Our target is a bacterial toxin, or possibly one domain of it: MDKIIRWDEAKNQLLQLQRVVSFEEVLNHIEQGTVLNRLMHPNREKYPHQEIFVVEMKGYIWYVPFVENESEIFLKTIIPSRKLLKSFGGKKQ

Our starting binder is a nanobody: QVQLVESGGGLVQAGDSLRLSCAASGRTALIRAMAWFRQAPGKEREFVAAIEWFGPNTYYADSVRGRFTISKDNAKNTVNLRMNSLKSEDTAIYYCAADTRFTTRGIRNPSGYNYWGQGTQVTVSS

Folding the sequences together gives this model.
């Protein structure tokens, strides 16, 4: 049973403009099995149901917050996290 | 969609060690847990070991605790089962299983897993 992977297209356009990344690139990593890690959101109090995919795109490590239910995954945004870069993949390039 | 392929089965003597591997492909980021189950002829499929895919926890059946070790390599999308001190009672087909559902089902139950490999035979002779 395949989940539907969705996002806000207006946000997707802003990400492409401002950060030169897209949710389509994230989707490709999900489809190809190349997501590096999956984490609980560190602020459990404010975001108790969000998880984060960790992906490498364009030579950098990105965090992709998302929410999930039985039938779908909704991708929220794509952010660099300089705080955690060394922990999740900066050394492996 | 997730696909699982086991390897590493074979014929060994009691006391020997063997390493099973399970390769996952497809939407592996959706995996929450991976497990090994086994089935001897005429018996129900039984839990052997499980591991959280993106967490630290491992789980073992009492019959294998201390002898078997489950491990993972998320970069290679593989799960391994190192089986030490094998006994004739360990003879079975070993199945790799994955859970990709948003669920609260038990990690030790076969019904908690929605993807299964074809199985690999392990035979332990005296």

Numbering runs sequentially along each chain, not by an antibody scheme. The toxin's site combines hydrophobic residues (Ile30, Val35, Phe53, Ile73), several glutamates and the basic Arg38. Every structure and binding change we discuss is a computed prediction, not an observation.

The nanobody's CDR1 loop does much of the touching: Arg27 pairs with toxin Glu31, and Arg32 with toxin Glu51 and Glu68. From CDR2, Phe54 rests against toxin Asn37 and Arg38, while from CDR3, Phe102 covers toxin Glu68 through Glu70. We mutate only the nanobody, always starting from the best design so far, our baseline.

## Variant 1

We begin with p.Met34Ile/p.Thr103Asp. Met34 in CDR1 makes no lasting contact, and Thr103 in CDR3 grazes toxin Glu70. The binder bearing both is predicted to stick better than the start, and becomes the baseline. Neither new residue holds the toxin steadily, so contacts don't explain the gain.

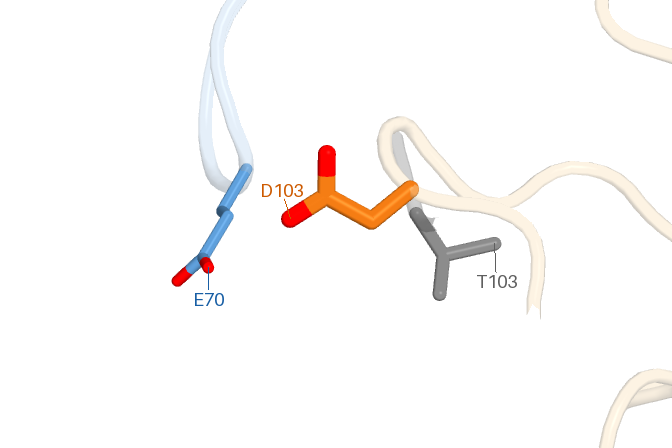
Here is p.Thr103Asp near toxin Glu70, with the old side chain gray, the new one orange and the toxin's residues blue. In every panel, a dashed line is a polar contact in that particular model; the text follows the consensus of the predictions, so the two can differ.

## Variant 2

In CDR1, p.Thr28Ser/p.Leu30Val trims two side chains. Thr28 brushes toxin Ile30 and Gly33; Leu30 brushes toxin Arg38, Phe53 and Ile73. On this prediction, binding would be much weaker. No reliable complex emerges, suggesting that light contacts may still matter.

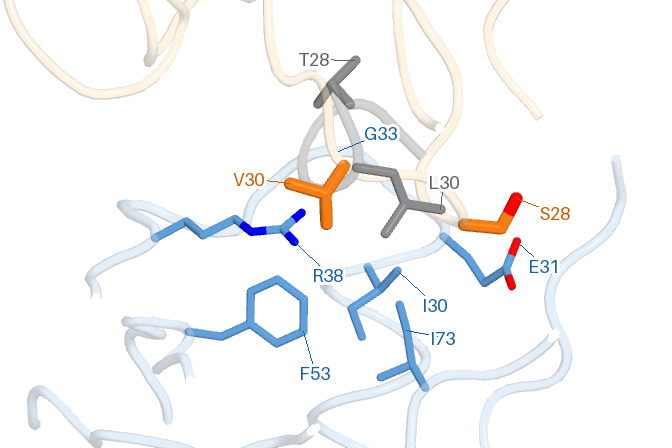
We see p.Thr28Ser/p.Leu30Val overlaid on the baseline pose, near toxin Ile30, Gly33, Phe53 and Ile73.

## Variant 3

Now take p.Arg32Trp/p.Asn114His. Arg32 forms salt bridges with toxin Glu51 and Glu68, while Asn114 in CDR3 has no regular partner. Against the baseline, this likely loses heavily on binding. Trp32 only skims toxin Arg38 and Glu51, and Phe102 leaves toxin Asn69. His114 hydrogen-bonds to the backbone of toxin Met1, apparently too little to replace the charge pairing.

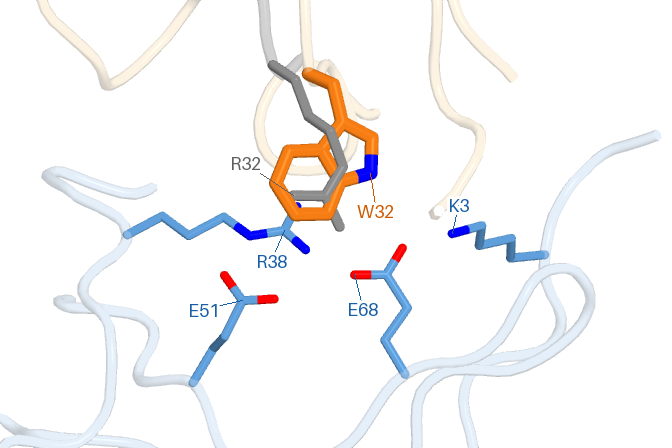
This is p.Arg32Trp beside toxin Arg38, Glu51 and Glu68.

## Variant 4

In p.Ala33Lys/p.Phe102Val/p.Arg105Gly, only Phe102 starts in steady contact, against toxin Glu68 and Asn69. Swapped into the baseline, the trio boosts predicted binding, and we carry it forward. Val102 meets both residues and toxin Glu70 too. Compact valine may fit this stretch better, though Lys33 and Gly105, still without partners, could help by shaping the loops.

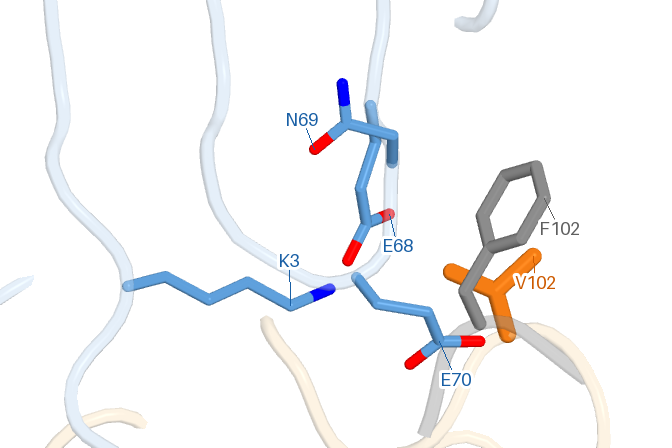
Here p.Phe102Val faces toxin Glu68, Asn69 and Glu70.

## Variant 5

Consider p.Arg27Tyr/p.Leu30Asp/p.Phe54Leu. Besides its salt bridge, Arg27 lies against toxin Ile30 and hydrogen-bonds to the backbone of toxin Lys3. Leu30 touches toxin Ile73, and Phe54 touches toxin Asn37 and Arg38. The computed call: far worse. The binder cannot be placed reliably; losing a charge pair and putting an acid beside isoleucine are both plausible causes.

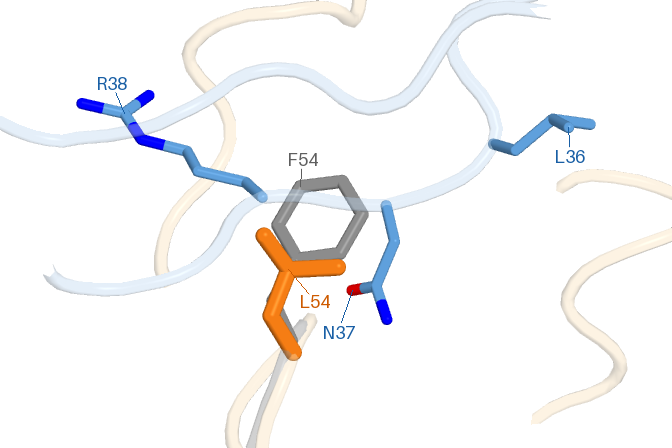
We see p.Phe54Leu overlaid on the baseline pose, near toxin Leu36, Asn37 and Arg38.

## Variant 6

With p.Arg27Asn/p.Phe54Ile, we again replace the partners of toxin Glu31 and Asn37, leaving Leu30 alone. This binder is expected to stick far less well than the baseline. Its position is uncertain, but short, neutral asparagine probably cannot reproduce arginine's reach, and isoleucine lacks the flat ring.

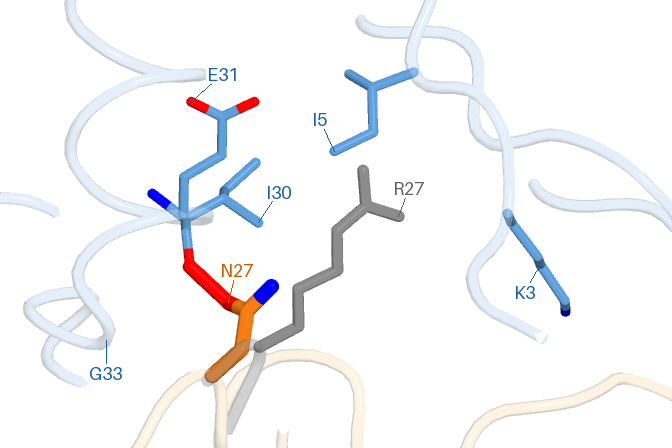
This is p.Arg27Asn near toxin Lys3, Ile30 and Glu31.

## Variant 7

Next is p.Phe54Leu/p.Val102Ile. Phe54 lies against toxin Asn37 and Arg38, and Val102 along toxin Glu68 through Glu70. On this prediction, the pair would weaken binding. Leu54 loses toxin Asn37, and Ile102 loses toxin Glu70. Both remain hydrophobic, so shape seems to matter at one position or both.

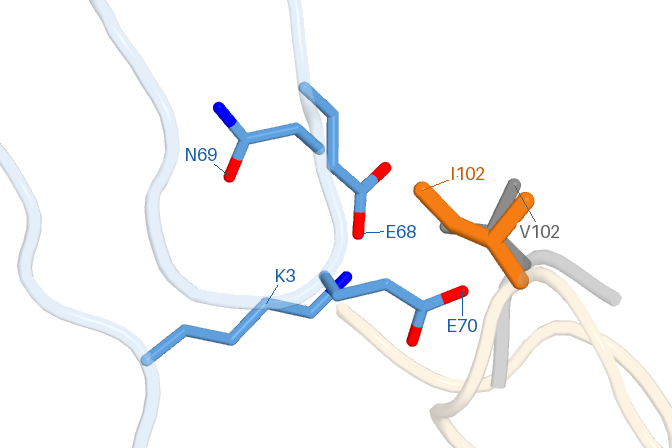
Here p.Val102Ile faces toxin Glu68, Asn69 and Glu70.

## Variant 8

Turn to p.Gly26Lys/p.Ala29Ser. Gly26 shares a backbone hydrogen bond with toxin Gly33. Ala29 nestles against toxin Val35 and Phe53, its backbone bonding to toxin Arg38. Against the baseline, this likely loses on binding by a wide margin.

Lys26 merely grazes toxin Glu31, while Ser29 touches toxin Ile30 and Val35, bonding to the latter's backbone. Arg27 and Leu30 gain contacts, but framework Asn77 loses its bond to toxin Gly33, and Val102 leaves toxin Asn69. The loop appears to settle into a less favorable position.

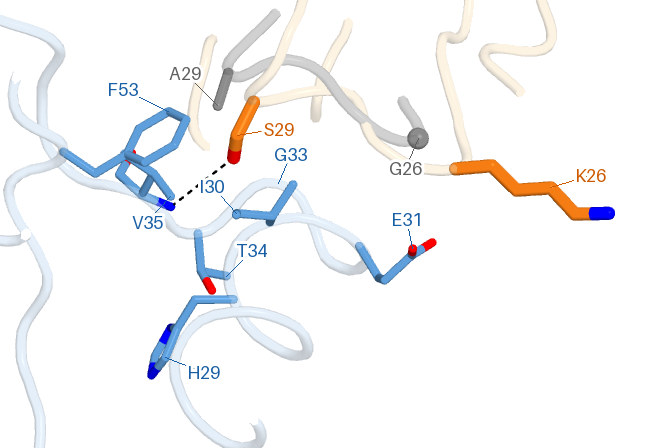
We see p.Gly26Lys/p.Ala29Ser near toxin Glu31, Gly33, Val35 and Phe53.

## Variant 9

In CDR3, we try p.Arg101Tyr/p.Ile107Val. Arg101 brushes toxin Glu70, and Ile107 has no steady partner. The swap boosts modelled binding and gives us a new baseline. Tyr101 still only brushes that glutamate, and Val107 stays unengaged. Elsewhere, Arg27 picks up toxin Ile5, so the benefit may be indirect.

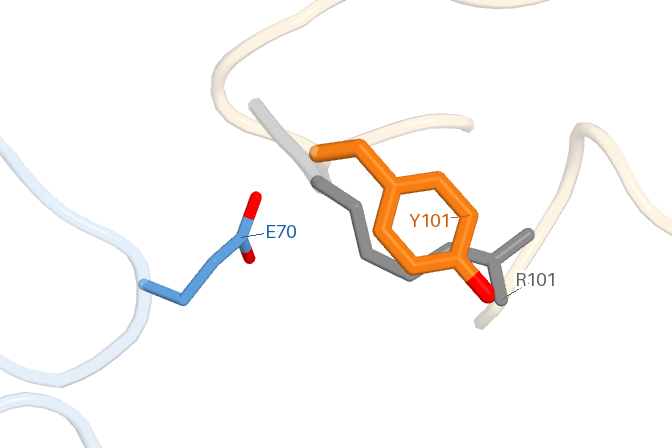
This is p.Arg101Tyr beside toxin Glu70.

## Variant 10

With p.Ala29Gln/p.Tyr101Leu, we replace the alanine against toxin Val35 and Phe53 and the tyrosine skimming toxin Glu70. The predicted call: much worse. No dependable arrangement emerges. Glutamine may overfill a space suited to a methyl group, though losing the tyrosine could contribute.

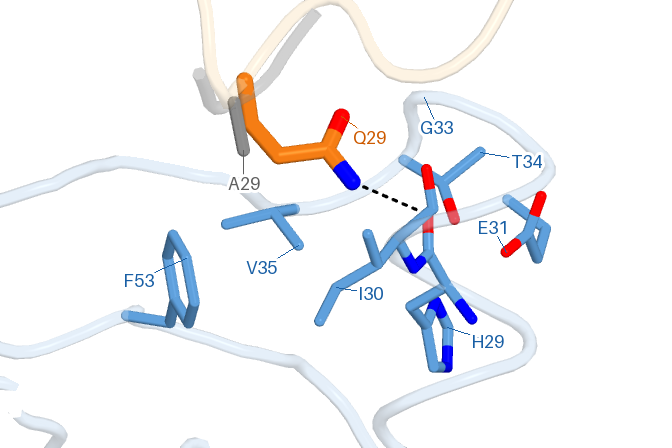
Here p.Ala29Gln sits near toxin Ile30, Val35 and Phe53.

## Variant 11

Now comes p.Tyr101Arg/p.Val102Phe/p.Gly105Ser. Tyr101 grazes toxin Glu70; Val102 lines toxin Glu68 through Glu70, with a backbone hydrogen bond to the last; Gly105 has no lasting contact. This binder is predicted to stick less well than the baseline. None of the replacements holds the toxin steadily, perhaps because the bulkier ring displaces CDR3.

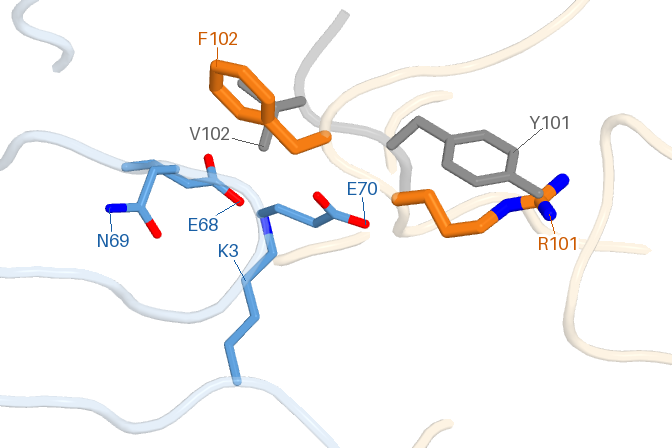
We see p.Tyr101Arg/p.Val102Phe near toxin Glu68, Asn69 and Glu70.

## Variant 12

Take p.Gly26Ile/p.Arg32Glu. Gly26 bonds to the backbone of toxin Gly33, and Arg32 bridges toxin Glu51 and Glu68 despite the like charge of toxin Arg38 nearby. On this prediction, binding would be far weaker. The complex is unresolved; repulsion from those glutamates probably outweighs any attraction to the toxin's arginine, and isoleucine may strain the loop.

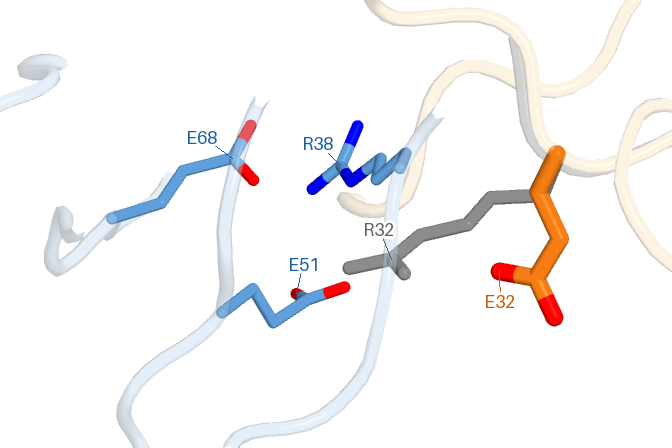
This is p.Arg32Glu overlaid on the baseline pose, beside toxin Arg38, Glu51 and Glu68.

## Variant 13

In p.Arg32Leu/p.Phe54Trp/p.Asp103Gly, we change that same bridging arginine, the ring against toxin Asn37 and Arg38, and an aspartate now grazing toxin Glu70. Against the baseline, this likely loses badly on binding. We get no trustworthy placement. Leucine cannot form salt bridges, which may explain part of the drop.

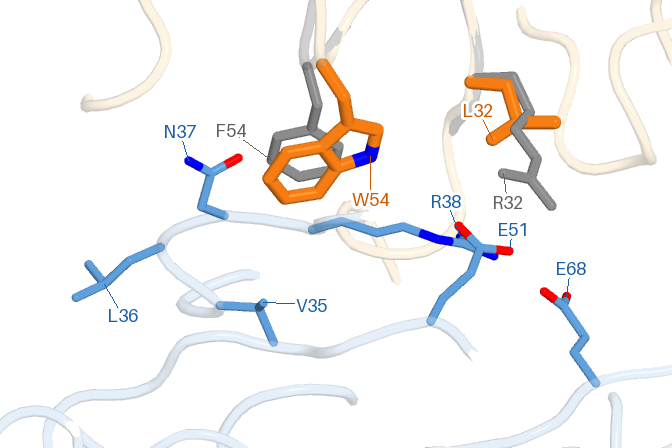
Here p.Arg32Leu/p.Phe54Trp is overlaid on the baseline pose, near toxin Asn37, Arg38, Glu51 and Glu68.

## Variant 14

Consider p.Leu30Ala/p.Phe54Tyr. Leu30 lightly touches toxin Arg38, Glu68 and Ile73, while Phe54 leans on toxin Asn37 and Arg38. Swapped into the baseline, the pair severely impairs predicted binding. The binder finds no convincing position. Alanine might leave a gap, or tyrosine's hydroxyl might fit poorly.

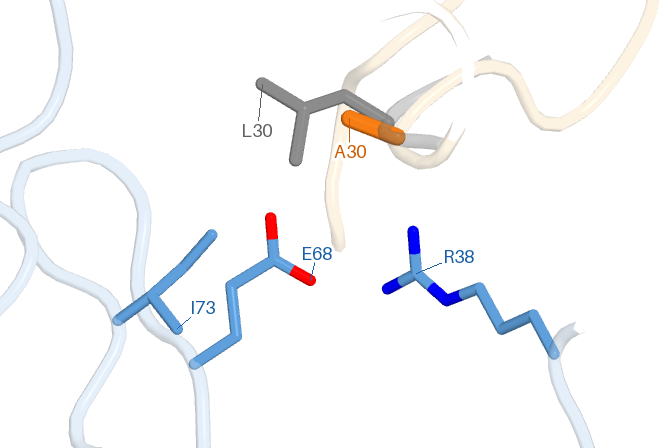
We see p.Leu30Ala overlaid on the baseline pose, near toxin Arg38, Glu68 and Ile73.

## Variant 15

With p.Leu30Ser/p.Phe54Tyr/p.Tyr101Leu, we revisit both neighbors of toxin Arg38, plus the tyrosine brushing toxin Glu70. The computed call: far worse. Placement is again uncertain. Small, polar serine probably suits toxin Ile73 poorly, but the accompanying mutations could equally be responsible.

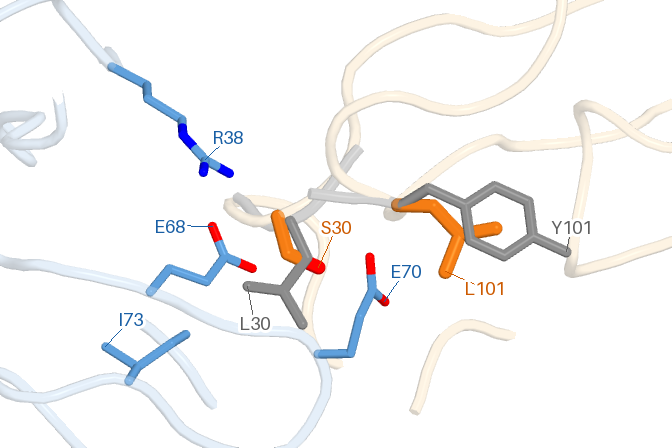
This is p.Leu30Ser/p.Tyr101Leu overlaid on the baseline pose, near toxin Arg38, Glu70 and Ile73.

## Variant 16

Here p.Tyr101Arg/p.Val102Phe changes the residues facing toxin Glu68 through Glu70, this time keeping Gly105. This binder is expected to stick less well than the baseline. Arg101 has no steady partner, and Phe102 retains only toxin Glu68. So this pair costs something even without Ser105, plausibly through lost contact with toxin Asn69 and Glu70.

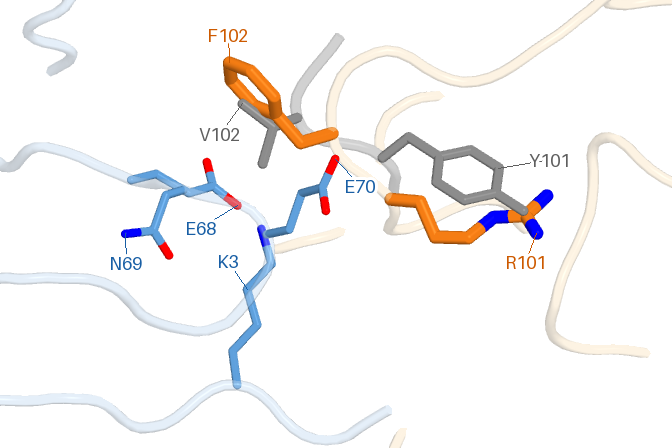
We see p.Tyr101Arg/p.Val102Phe beside toxin Lys3, Glu68, Asn69 and Glu70.

## Variant 17

Now take p.Arg27Pro/p.Arg32Tyr/p.Phe54Pro. The arginines pair with toxin Glu31, Glu51 and Glu68, and the ring covers toxin Asn37 and Arg38. On this prediction, binding would be much weaker. No reliable complex appears, plausibly because both charges vanish while prolines constrain two loops.

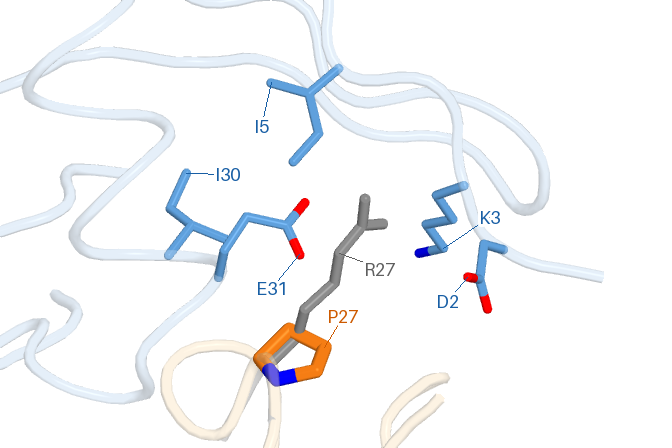
This is p.Arg27Pro overlaid on the baseline pose, near toxin Lys3, Ile5, Ile30 and Glu31.

## What the toxin asks of a binder

Our best design is variant 9, carrying p.Ala33Lys/p.Met34Ile/p.Arg101Tyr/p.Phe102Val/p.Thr103Asp/p.Arg105Gly/p.Ile107Val. It is predicted to bind far better than the start, through a confidently modelled interface.

Its sequence is: QVQLVESGGGLVQAGDSLRLSCAASGRTALIRKIAWFRQAPGKEREFVAAIEWFGPNTYYADSVRGRFTISKDNAKNTVNLRMNSLKSEDTAIYYCAADTYVDTGGVRNPSGYNYWGQGTQVTVSS

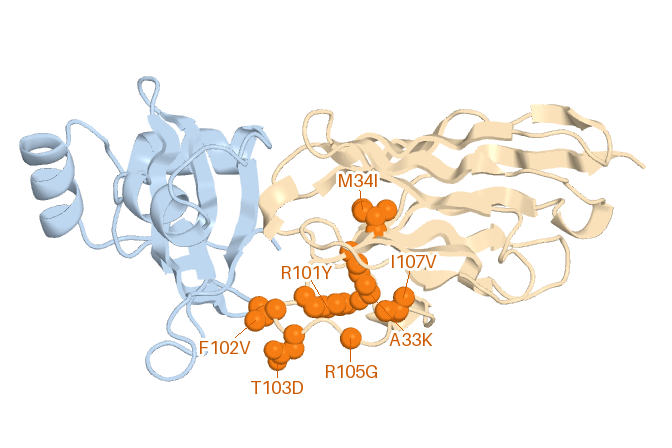
The whole final complex shows the toxin in pale blue and the nanobody in pale orange, with side chains that differ from the start as orange spheres.

Every variant combines mutations, so our lessons about single positions are inferences. The predictions favor keeping the nanobody's Arg27 and Arg32, long positive side chains that reach toxin Glu31, Glu51 and Glu68. They favor tiny Gly26 and Ala29 where CDR1 approaches closely, hydrophobic Leu30 near toxin Ile73, and Phe54's plain ring against toxin Asn37 and Arg38. Framework Gln1 and Asn77 add hydrogen bonds to toxin Asp2 and Gly33, though neither is tested.

The predicted room for improvement lies mostly in CDR3, with compact Val102 along toxin Glu68 through Glu70 and probably tyrosine at 101. For the nanobody, the predictions argue against neutralizing or reversing either bridging arginine, enlarging positions 26, 29 or 102, shrinking Leu30 or making it polar, and replacing Phe54, even with another aromatic.